Nanobody mutations against a Planctomycetota ATPase domain protein

The target is a histidine kinase/HSP90-like ATPase domain-containing protein from Planctomycetota.

Target sequence: MRREEDGSHLRLEFIAAHAVGRRARTELREFGSQRGMTDRALETLEFVAGELIDNAIDHGGGGGAREVSDAQEGAQVDTHLHVAPDHWVLTVADSGGELDRELQDRMGESDGSAFDPLGERGRGLFLLTTMVDAINVCAREGGRGVMFRVEKVHGAQD

Starting nanobody, numbered sequentially along the chain: QVQLVESGGGLVQAGGSLRLSCAASRRGFRFYQMAWFRQAPGKEREFVAKINTNGGSTTYGDSVKGRFTISRDNAEYLVYLQMDSLKPEDTAVYYCAATNLLLDTTPEEYYRYWGQGTQVTVSS

Predicted starting complex, target first:
């Protein structure tokens, strides 16, 4: 797992395996604690990070590998946490999969179609929207993959 | 919970105009993509228009493009649908909807909050 820390920012990049994903979730929570997040805010961050990381491993081209030895070649998860005084932002990006291809093909289409670009991933993400202020979904810049960006305001009502 | 309340529906002659309003609760409004949907009797609910969180991007259904304009006032927690050049086929119940799952194209099932609807009837 590659770890880069810069002030209030933490980036973790790792092989798409659940064993590594659990360690990444712990690192994100610890970083939030070091930046003064409340216990309630940390519980939300850890849960949301865990769900997004699991989603990226299960659906982002990694095949849901449990251990590093089972990981799909080239399957990566990239996480970035920013802890600001009044909010936090978490991004979780995968290295690509079928949902990624469908989303990229449909990006920029103006339509009211019943097409669901998220598929199975969308139902899980929709439930997470009850815990955070917003979830934004987009294609990764310059490559294959999908990025999920989550924002949560501190102290308003946890 | 976010509450959405539509108003401004009614009876209007074909070729006329109508402005719908949607009042939203203040909490979290800045994080919501807002949309209008409509449902004519015996038909599936269809997408009409959406507006992103800051008003910088709008999208319209093909049947209303060029005739309808969505806008928002974030200071007053209001969303509008200006409907011009109305046709009998625009007759429907119009619903205001909100989501914090932000996509370029958000399927109807991912809009979490819905108003009760306001009736628009366009007579020939």
């Amino acid at each position: 797992m590659r770890r880069e820390e810069d002030g209030s920012h933490l980036r973790l990049e790792f092989i798409a395996a659940h064993a590594v994903g659990r360690r990444a979730r712990t690192e994100l929570r610890e970083f939030g604690s070091q930046r003064g997040m409340t216990d309630r805010a940390l519980e939300t961050l850890e849960f949301v990070a865990g769900e997004l990381i699991d989603n990226a491993i299960d659906h982002g081209g990694g095949g849901g590998a449990r251990e590093v030895s089972d990981a799909q070649e080239g399957a990566q998860v990239d996480t970035h946490l920013h802890v600001a005084p009044d909010h936090w932002v978490l991004t979780v990006a995968d290295s690509g999969g079928e949902l990624d291809r469908e989303l990229q093909d449909r990006m920029g289409e103006s339509d009211g179609s019943a097409f669901d670009p998220l598929g199975e991933r969308g139902r899980g993400l929709f439930l997470l929207t009850t815990m955070v202020d917003a979830i934004n979904v987009c294609a990764r810049e310059g490559g294959r993959g999908v990025m999920f960006r989550v924002e949560k305001v501190h102290g308003a009502q946890d | 919970q976010v509450q959405l309340v539509e108003s401004g529906g009614g009876l209007v002659q074909a070729g006329g105009s109508l402005r719908l309003s949607c009042a939203a609760s203040r909490r979290g409004f800045r994080f919501y993509q807002m949309a209008w949907f409509r449902q004519a009797p015996g038909k599936e609910r269809e997408f009409v228009a959406k507006i992103n969180t800051n008003g910088g991007s709008t999208t319209y259904g093909d049947s209303v493009k060029g005739r309808f304009t969505i806008s928002r006032d974030n200071a007053e927690y209001l969303v509008y649908l200006q409907m011009d050049s109305l046709k009998p086929e625009d007759t429907a119940v119009y619903y205001c909807a909100a989501t914090n799952l932000l996509l370029d194209t958000t399927p109807e099932e991912y809009y979490r909050y819905w108003g009760q609807g306001t009736q628009v009837t366009v007579s020939s």

Every structure and every verdict on binding here comes from computation, not from experiment.

Round 1. The mutation p.Leu103Phe replaces a binder CDR3 leucine that rests against target Leu118 and Val137. The variant ranks far worse than the parent sequence. It cannot be placed reliably on the target, so no contacts explain the loss, although a rigid ring may be hard to accommodate in this version of the loop.

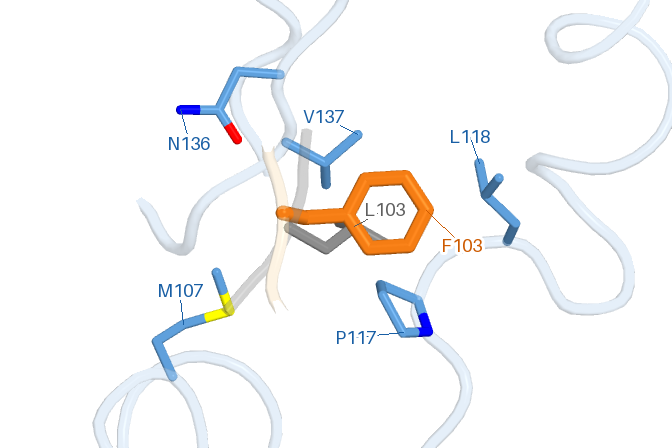
Close-up of p.Leu103Phe with target Pro117, Leu118 and Val137, showing the old side chain in gray, the new one in orange and target residues in blue. Each close-up shows one of several predicted models, with close polar atoms joined by dashes; the text counts only contacts that most of the models share.

Round 2. In p.Tyr110Asn, CDR3 gives up a tyrosine that hydrogen-bonds to target Asp116 and lies against that residue and helical Gly122 and Phe126. Predicted affinity falls sharply, and no dependable complex emerges. Asparagine can form hydrogen bonds, but it probably lacks the reach and surface to span the target's loop and helix.

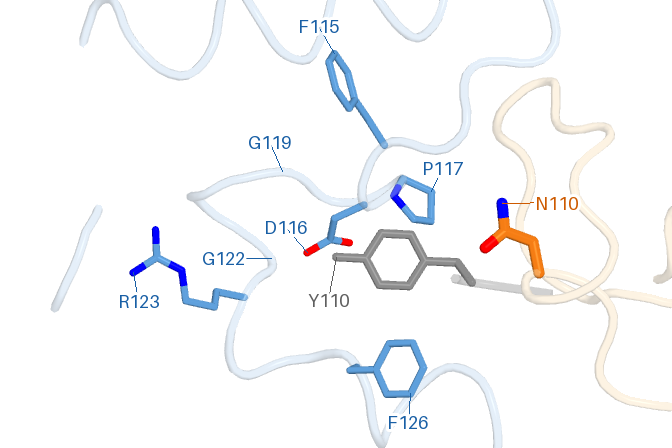
Close-up of p.Tyr110Asn with target Asp116, Gly122 and Phe126.

Round 3. Binder Leu101, in CDR3, sits between Phe126 and Thr129 of the target helix and Ile135 of a target strand. With p.Leu101Tyr, the design underperforms in silico by a wide margin. Its position on the target is uncertain; this largely nonpolar site may not suit a bulky ring carrying a hydroxyl.

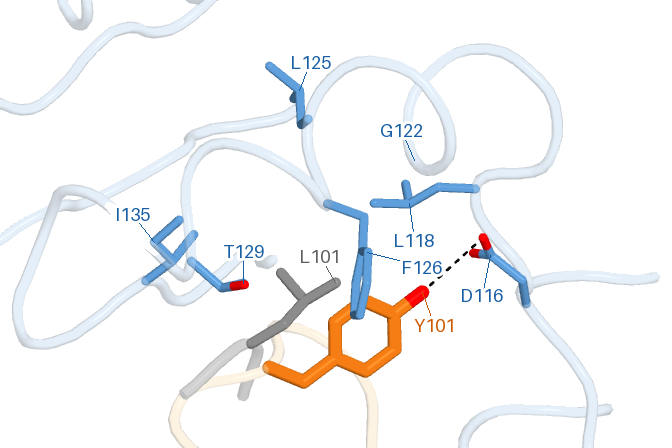
Close-up of p.Leu101Tyr with target Phe126, Thr129 and Ile135.

Round 4. This round combines p.Phe31Trp, p.Leu101Ile, p.Pro107Tyr and p.Tyr111Phe. Binder Phe31, in CDR1, covers target strand residues Asp133, Ala134, Glu151 and Val153. Binder Leu101 occupies the helix–strand site, Pro107 meets target Pro117, and Tyr111 has no consistent partner. The combination ranks far worse and yields no trustworthy model. Retaining hydrophobic character is apparently not enough, but no single mutation can be blamed.

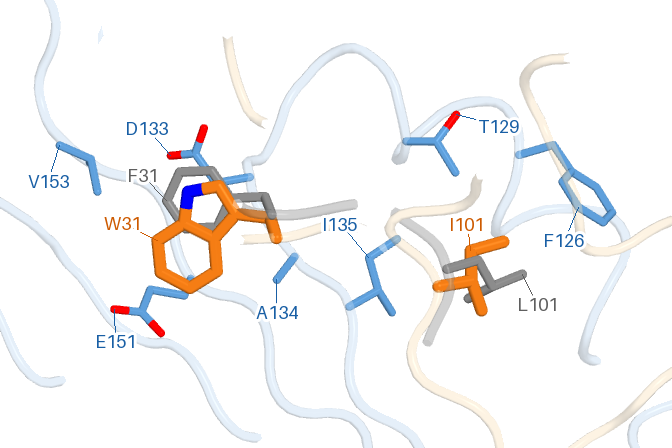
Close-up of p.Phe31Trp and p.Leu101Ile with target Phe126, Asp133, Ile135 and Val153.

Round 5. The mutations are p.Asn100Val, p.Leu103Phe, p.Tyr110Phe and p.Arg112Thr. Binder Asn100 hydrogen-bonds to the backbone of target Thr129, Val132 and Asp133, and pairs its own backbone with Ile135. Binder Leu103 touches target Leu118 and Val137, Tyr110 bonds to target Asp116, and Arg112 bonds to target Thr129 while contacting Phe126 and Thr130. Predicted affinity falls steeply, leaving the complex unresolved. Valine and phenylalanine cannot supply the side-chain hydrogen bonds at positions 100 and 110, which may contribute.

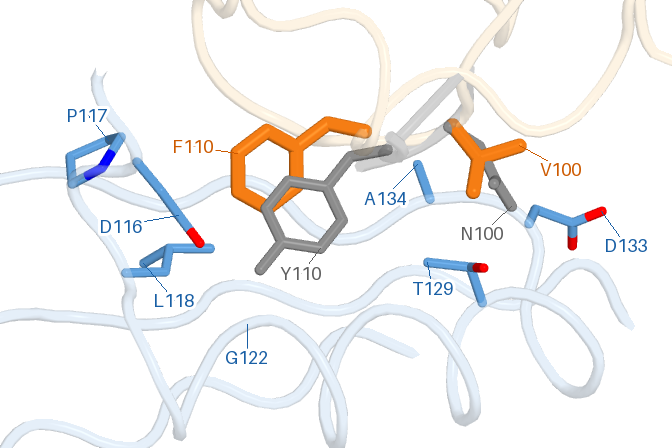
Close-up of p.Asn100Val and p.Tyr110Phe, laid onto the parent pose, with target Asp116, Thr129 and Asp133.

Round 6. Here p.Phe31Ser, p.Leu101Ile, p.Tyr110Lys and p.Arg112Gln alter the binder residue covering the target strands and three that touch target Phe126. The variant underperforms heavily in silico, with no credible placement. Losing both aromatic rings could cost much packing surface, although the effects cannot be separated.

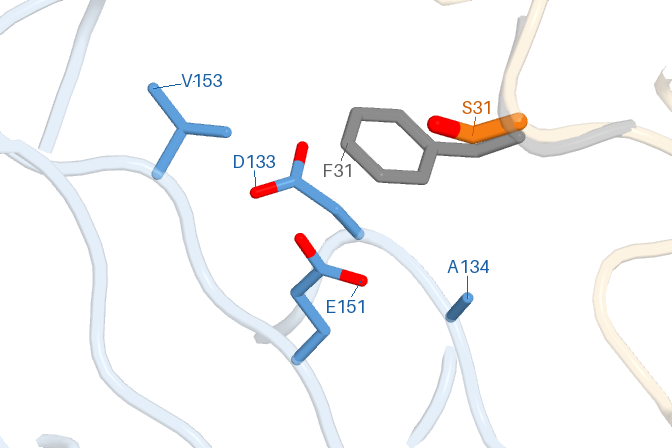
Close-up of p.Phe31Ser, laid onto the parent pose, with target Asp133, Ala134, Glu151 and Val153.

Round 7. The mutation p.Thr105Arg changes a CDR3 threonine that hydrogen-bonds to the backbone of target loop residue Glu109. Predicted affinity rises, and this variant becomes the parent sequence. Arginine makes a hydrogen bond to the same backbone, so the contacts alone do not explain the gain. Its positive charge plausibly complements a target loop containing acidic Glu109 and Asp111.

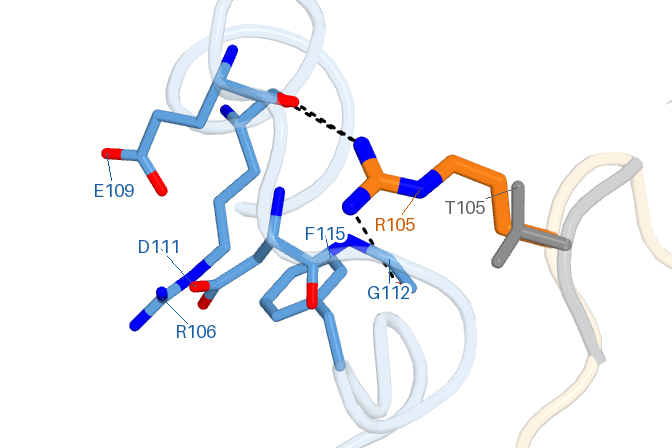
Close-up of p.Thr105Arg with target Glu109, Asp111 and Gly112.

Round 8. In p.Tyr111Ile, the CDR3 residue being replaced has no stable contact with the target. The design ranks worse than the parent sequence. Isoleucine only grazes target Phe126, while binder Leu101 loses target Thr129 and binder Arg112 loses its hydrogen bonds to Thr129 and the Phe126 backbone. The tyrosine may therefore support the loop shape that positions its neighbors.

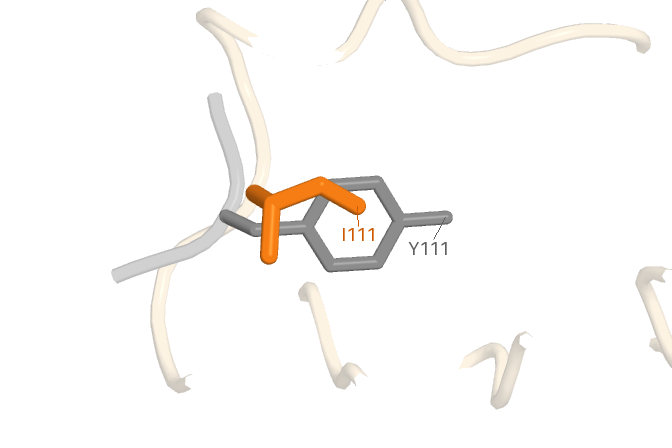
Close-up of p.Tyr111Ile, with no target residue near enough to be drawn.

Round 9. The mutation p.Pro107Asn removes the CDR3 proline lying against target Pro117. Predicted affinity falls. Asparagine merely brushes target Asp111, and although binder Arg105 gains contact with target Met107, binder Leu101 loses target Thr129 and binder Tyr110 no longer lies against target Asp116 and Gly122. Proline restricts its own backbone, so replacing it may loosen the whole loop.

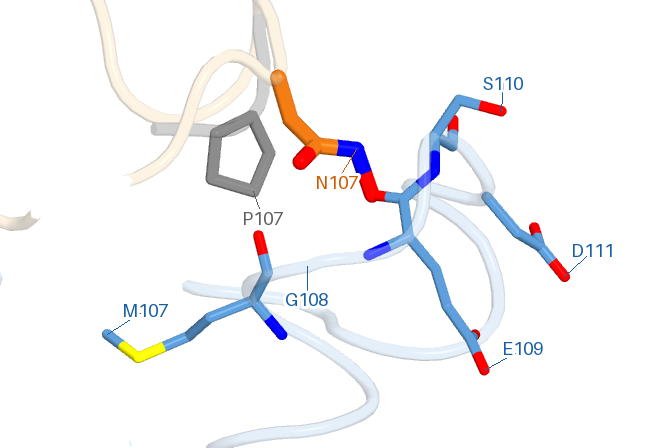
Close-up of p.Pro107Asn, with the parent binder laid onto the new pose, beside target Met107, Glu109 and Asp111.

Round 10. This variant carries p.Arg30Asn, p.Asn100Tyr, p.Leu101Met and p.Pro107Gln. Binder Arg30, in CDR1, skims target Glu151 and Val153, whereas Asn100 bonds to the target backbone, Leu101 fills the helix–strand site and Pro107 meets target Pro117. It ranks far worse, and its binding mode is undetermined. Tyrosine probably cannot reproduce asparagine's short-range hydrogen bonds, though any of the mutations may matter.

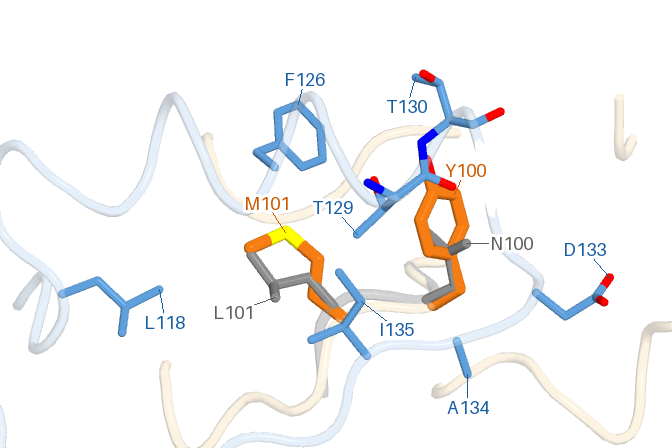
Close-up of p.Asn100Tyr and p.Leu101Met, laid onto the parent pose, with target Phe126, Thr129, Asp133 and Ile135.

Round 11. Together, p.Phe31Asn, p.Leu103Val, p.Pro107Leu and p.Arg112Asn change the binder's contacts with the target strands, Leu118 and Val137, Pro117, and Phe126 and Thr129, respectively. A large fall in predicted affinity follows. No reliable structure shows why, but smaller side chains at positions 31 and 103 could leave nonpolar surface uncovered.

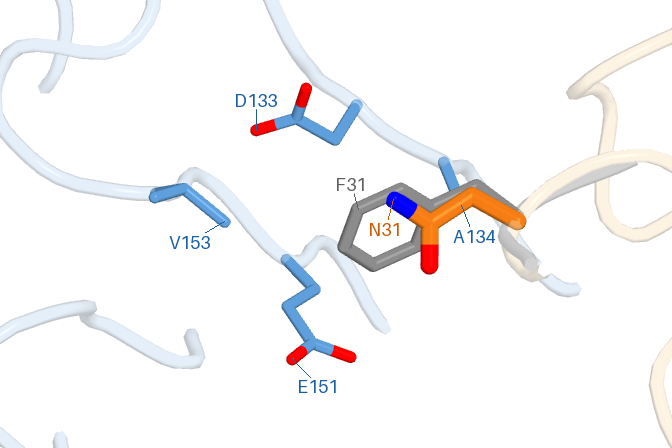
Close-up of p.Phe31Asn, laid onto the parent pose, with target Asp133, Ala134, Glu151 and Val153.

Round 12. The mutation p.Leu101Glu replaces the binder leucine lodged among target Phe126, Thr129 and Ile135. The variant underperforms badly in silico and finds no convincing position on the target. Burying a carboxylate here would be costly. Taken with round 3, this suggests a site that prefers a nonpolar side chain of moderate size.

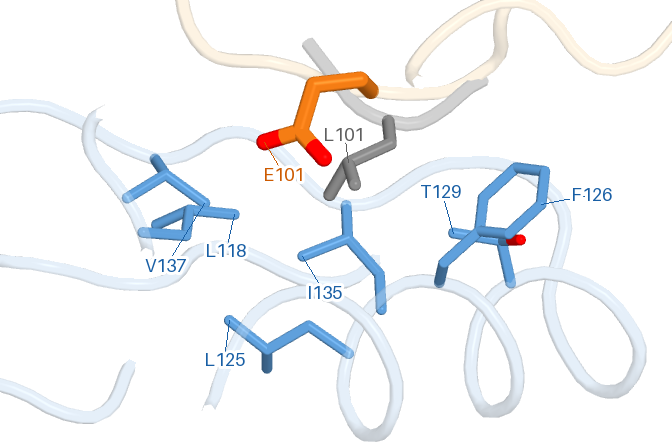
Close-up of p.Leu101Glu, laid onto the parent pose, with target Leu125, Phe126, Thr129 and Ile135.

Round 13. The mutations are p.Asn100Ala, p.Arg105Tyr, p.Tyr110Asp and p.Tyr111Met. Binder Asn100, Arg105 and Tyr110 hydrogen-bond to the target around Asp133, at Glu109 and at Asp116, respectively, while Tyr111 has no steady partner. Against the parent sequence, the design ranks far worse, and the complex is poorly defined. Possible causes include alanine's lack of side-chain hydrogen bonds and repulsion between the new aspartate and target Asp116.

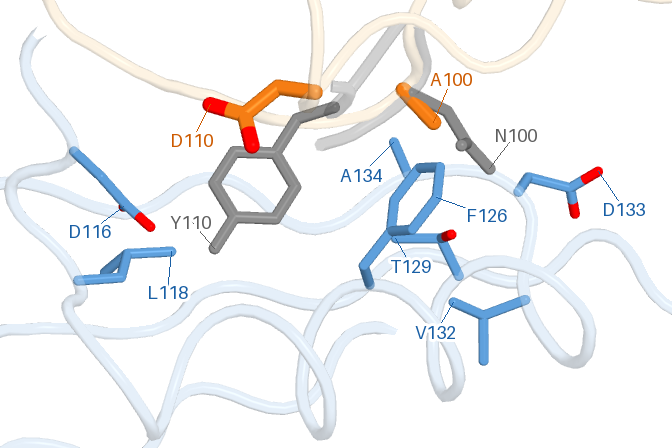
Close-up of p.Asn100Ala and p.Tyr110Asp, laid onto the parent pose, with target Asp116, Phe126, Thr129 and Asp133.

Round 14. This round introduces p.Arg27Gly, p.Arg30Tyr, p.Leu103His and p.Glu109Gly. The CDR1 arginines lightly touch the target, Arg27 at Ala156 and Gln157 and Arg30 at Glu151 and Val153. Binder Leu103 rests on target Leu118 and Val137, and binder Glu109 lies near the similarly charged target Asp116. Predicted affinity falls a long way, without an interpretable complex. Polar histidine at a hydrophobic site, or added flexibility from glycine, may outweigh any relief of charge repulsion.

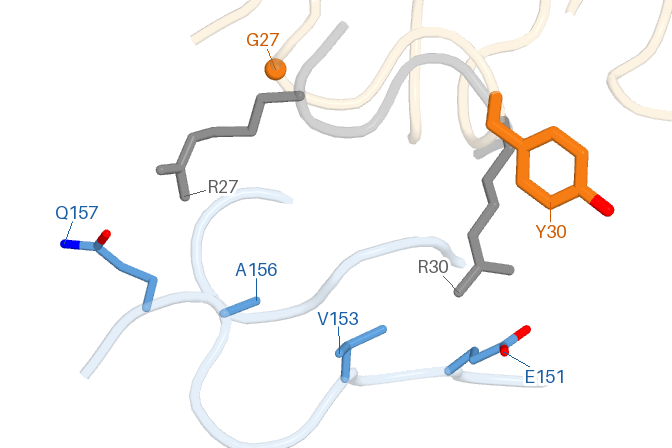
Close-up of p.Arg30Tyr and p.Arg27Gly, laid onto the parent pose, with target Glu151, Val153, Ala156 and Gln157.

Round 15. The mutation p.Pro107Gln, now alone, replaces the binder proline that meets target Pro117. It ranks far worse. Glutamine contacts target Gly112 instead, binder Tyr110 trades target Gly122 for Pro117, binder Leu101 loses target Thr129, and binder Glu109 is no longer near target Asp116. As in round 9, the scattered changes suggest that proline holds CDR3 in shape.

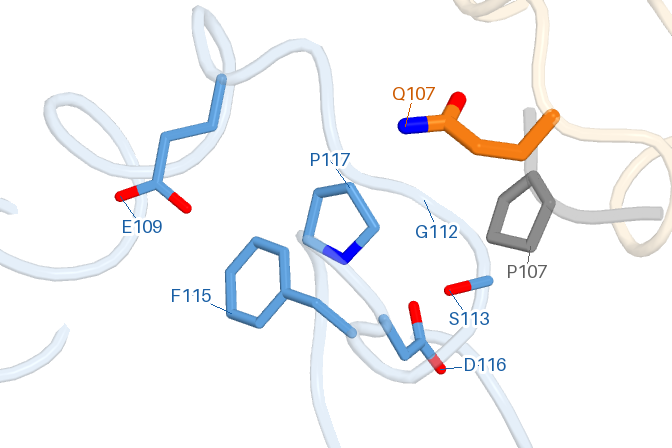
Close-up of p.Pro107Gln with target Gly112, Phe115 and Pro117.

Round 16. The variant combines p.Leu102Val, p.Leu103Phe, p.Glu109Met and p.Arg112Thr. Binder Leu102 pairs its backbone with target Ile135 and Val137 and lies against Ile135 and Asn136. Binder Leu103 touches target Leu118 and Val137, Glu109 sits near target Asp116, and Arg112 bonds to target Phe126 and Thr129. The design outperforms the parent sequence in silico and replaces it. Val102 keeps the backbone pairing, Phe103 adds target Pro117 to the leucine's contacts, Met109 lies against target Asp116 and Phe126, and Thr112 has no lasting partner. Elsewhere, binder Phe37, Leu101 and Arg105 gain target Gly112, Leu125 and Ser110, respectively, while binder Tyr110 loses target Gly122. Exchanging charge repulsion for packing may help, as may valine's preference for strands, but neither is isolated. Because p.Leu103Phe ranks far worse alone in round 1, its value appears to depend on the surrounding residues.

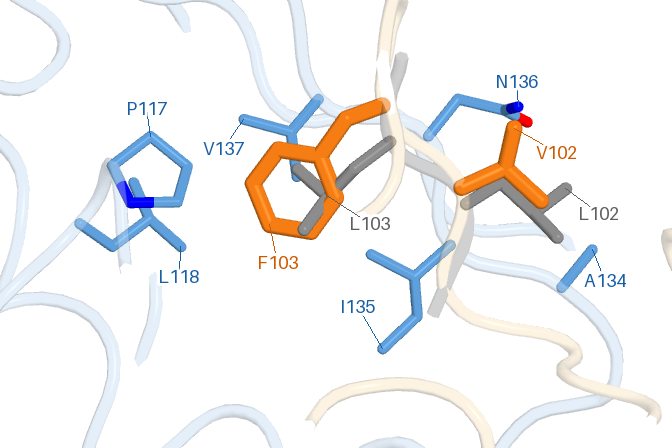
Close-up of p.Leu102Val and p.Leu103Phe with target Pro117, Leu118, Ile135 and Val137.

Round 17. The mutations are p.Arg27His, p.Thr59Gln, p.Asn100Tyr and p.Arg105Glu. Binder Arg27 now touches target Asp158, Thr59 in CDR2 grazes target Asp111, Asn100 retains its bonds to the target backbone, and Arg105 lies along target Glu109, Ser110 and Asp111. Predicted affinity falls markedly, and no dependable placement results. Glutamate beside an acidic loop and the loss of Asn100 are both plausible causes.

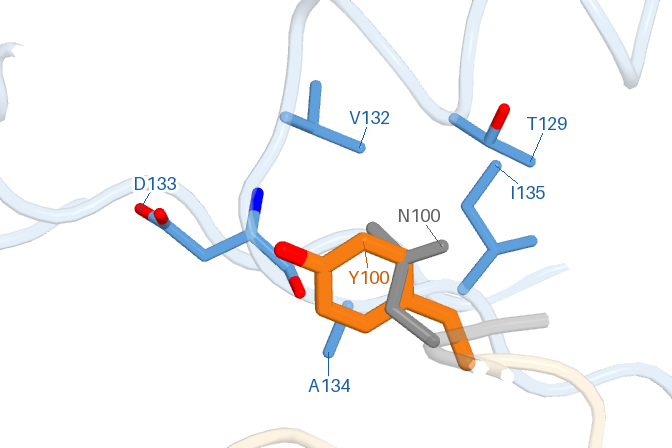
Close-up of p.Asn100Tyr, laid onto the parent pose, with target Thr129, Val132, Asp133 and Ile135.

Round 18. This round applies p.Phe31Asn, p.Arg105Thr, p.Pro107Asn and p.Met109Glu. Binder Phe31 contacts target Asp133 and Val153, Arg105 the acidic target loop, Pro107 target Phe115 and Pro117, and Met109 target Asp116 and Phe126. The variant ranks far worse, with its complex unresolved. Undoing the round 7 mutation, removing the proline and restoring a negative charge near target Asp116 could each contribute.

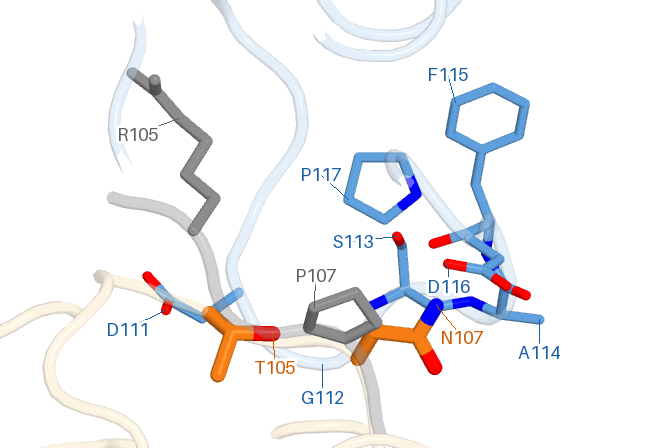
Close-up of p.Arg105Thr and p.Pro107Asn, laid onto the parent pose, with target Asp111, Phe115 and Pro117.

The best design overall comes from round 16 and carries p.Leu102Val, p.Leu103Phe, p.Thr105Arg, p.Glu109Met and p.Arg112Thr. It ranks far better than the starting nanobody, although its predicted interface is only moderately confident.

Final sequence: QVQLVESGGGLVQAGGSLRLSCAASRRGFRFYQMAWFRQAPGKEREFVAKINTNGGSTTYGDSVKGRFTISRDNAEYLVYLQMDSLKPEDTAVYYCAATNLVFDRTPEMYYTYWGQGTQVTVSS

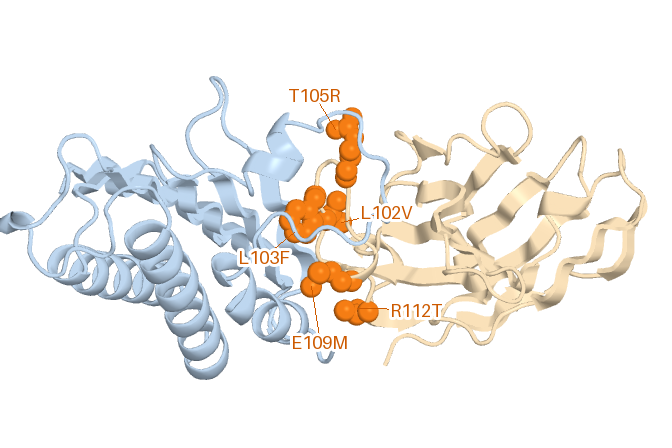
The final complex, with the target in pale blue, the binder in pale orange and side chains that differ from the start as orange spheres.

Against this target, the predictions favor a CDR3 that pairs with the strand at target Ile135 and Val137 while covering the adjacent helix and loop. Binder positions 100 and 102 supply that pairing, with the small amide of Asn100 adding bonds to the target backbone, although Asn100 is never mutated alone. Position 101 favors leucine, between the helix and strand. Position 103 favors a hydrophobic side chain against target Leu118 and Val137, with phenylalanine succeeding only alongside other mutations. Binder Tyr110 bridges target Asp116 and Phe126, and Pro107 and Tyr111 appear to maintain the loop's shape.

Around the acidic target loop, the predictions favor arginine at binder position 105. The best model also has a salt bridge from binder Lys50 to target Asp111, neutral Met109 beside target Asp116, and binder Phe31 over the target strands, though none of these is tested in isolation. The predictions argue against bulky polar or acidic residues at position 101, a short polar residue at 110, and replacing Pro107 or Tyr111. Less directly, they also discourage placing negative charge near target Glu109, Asp111 or Asp116.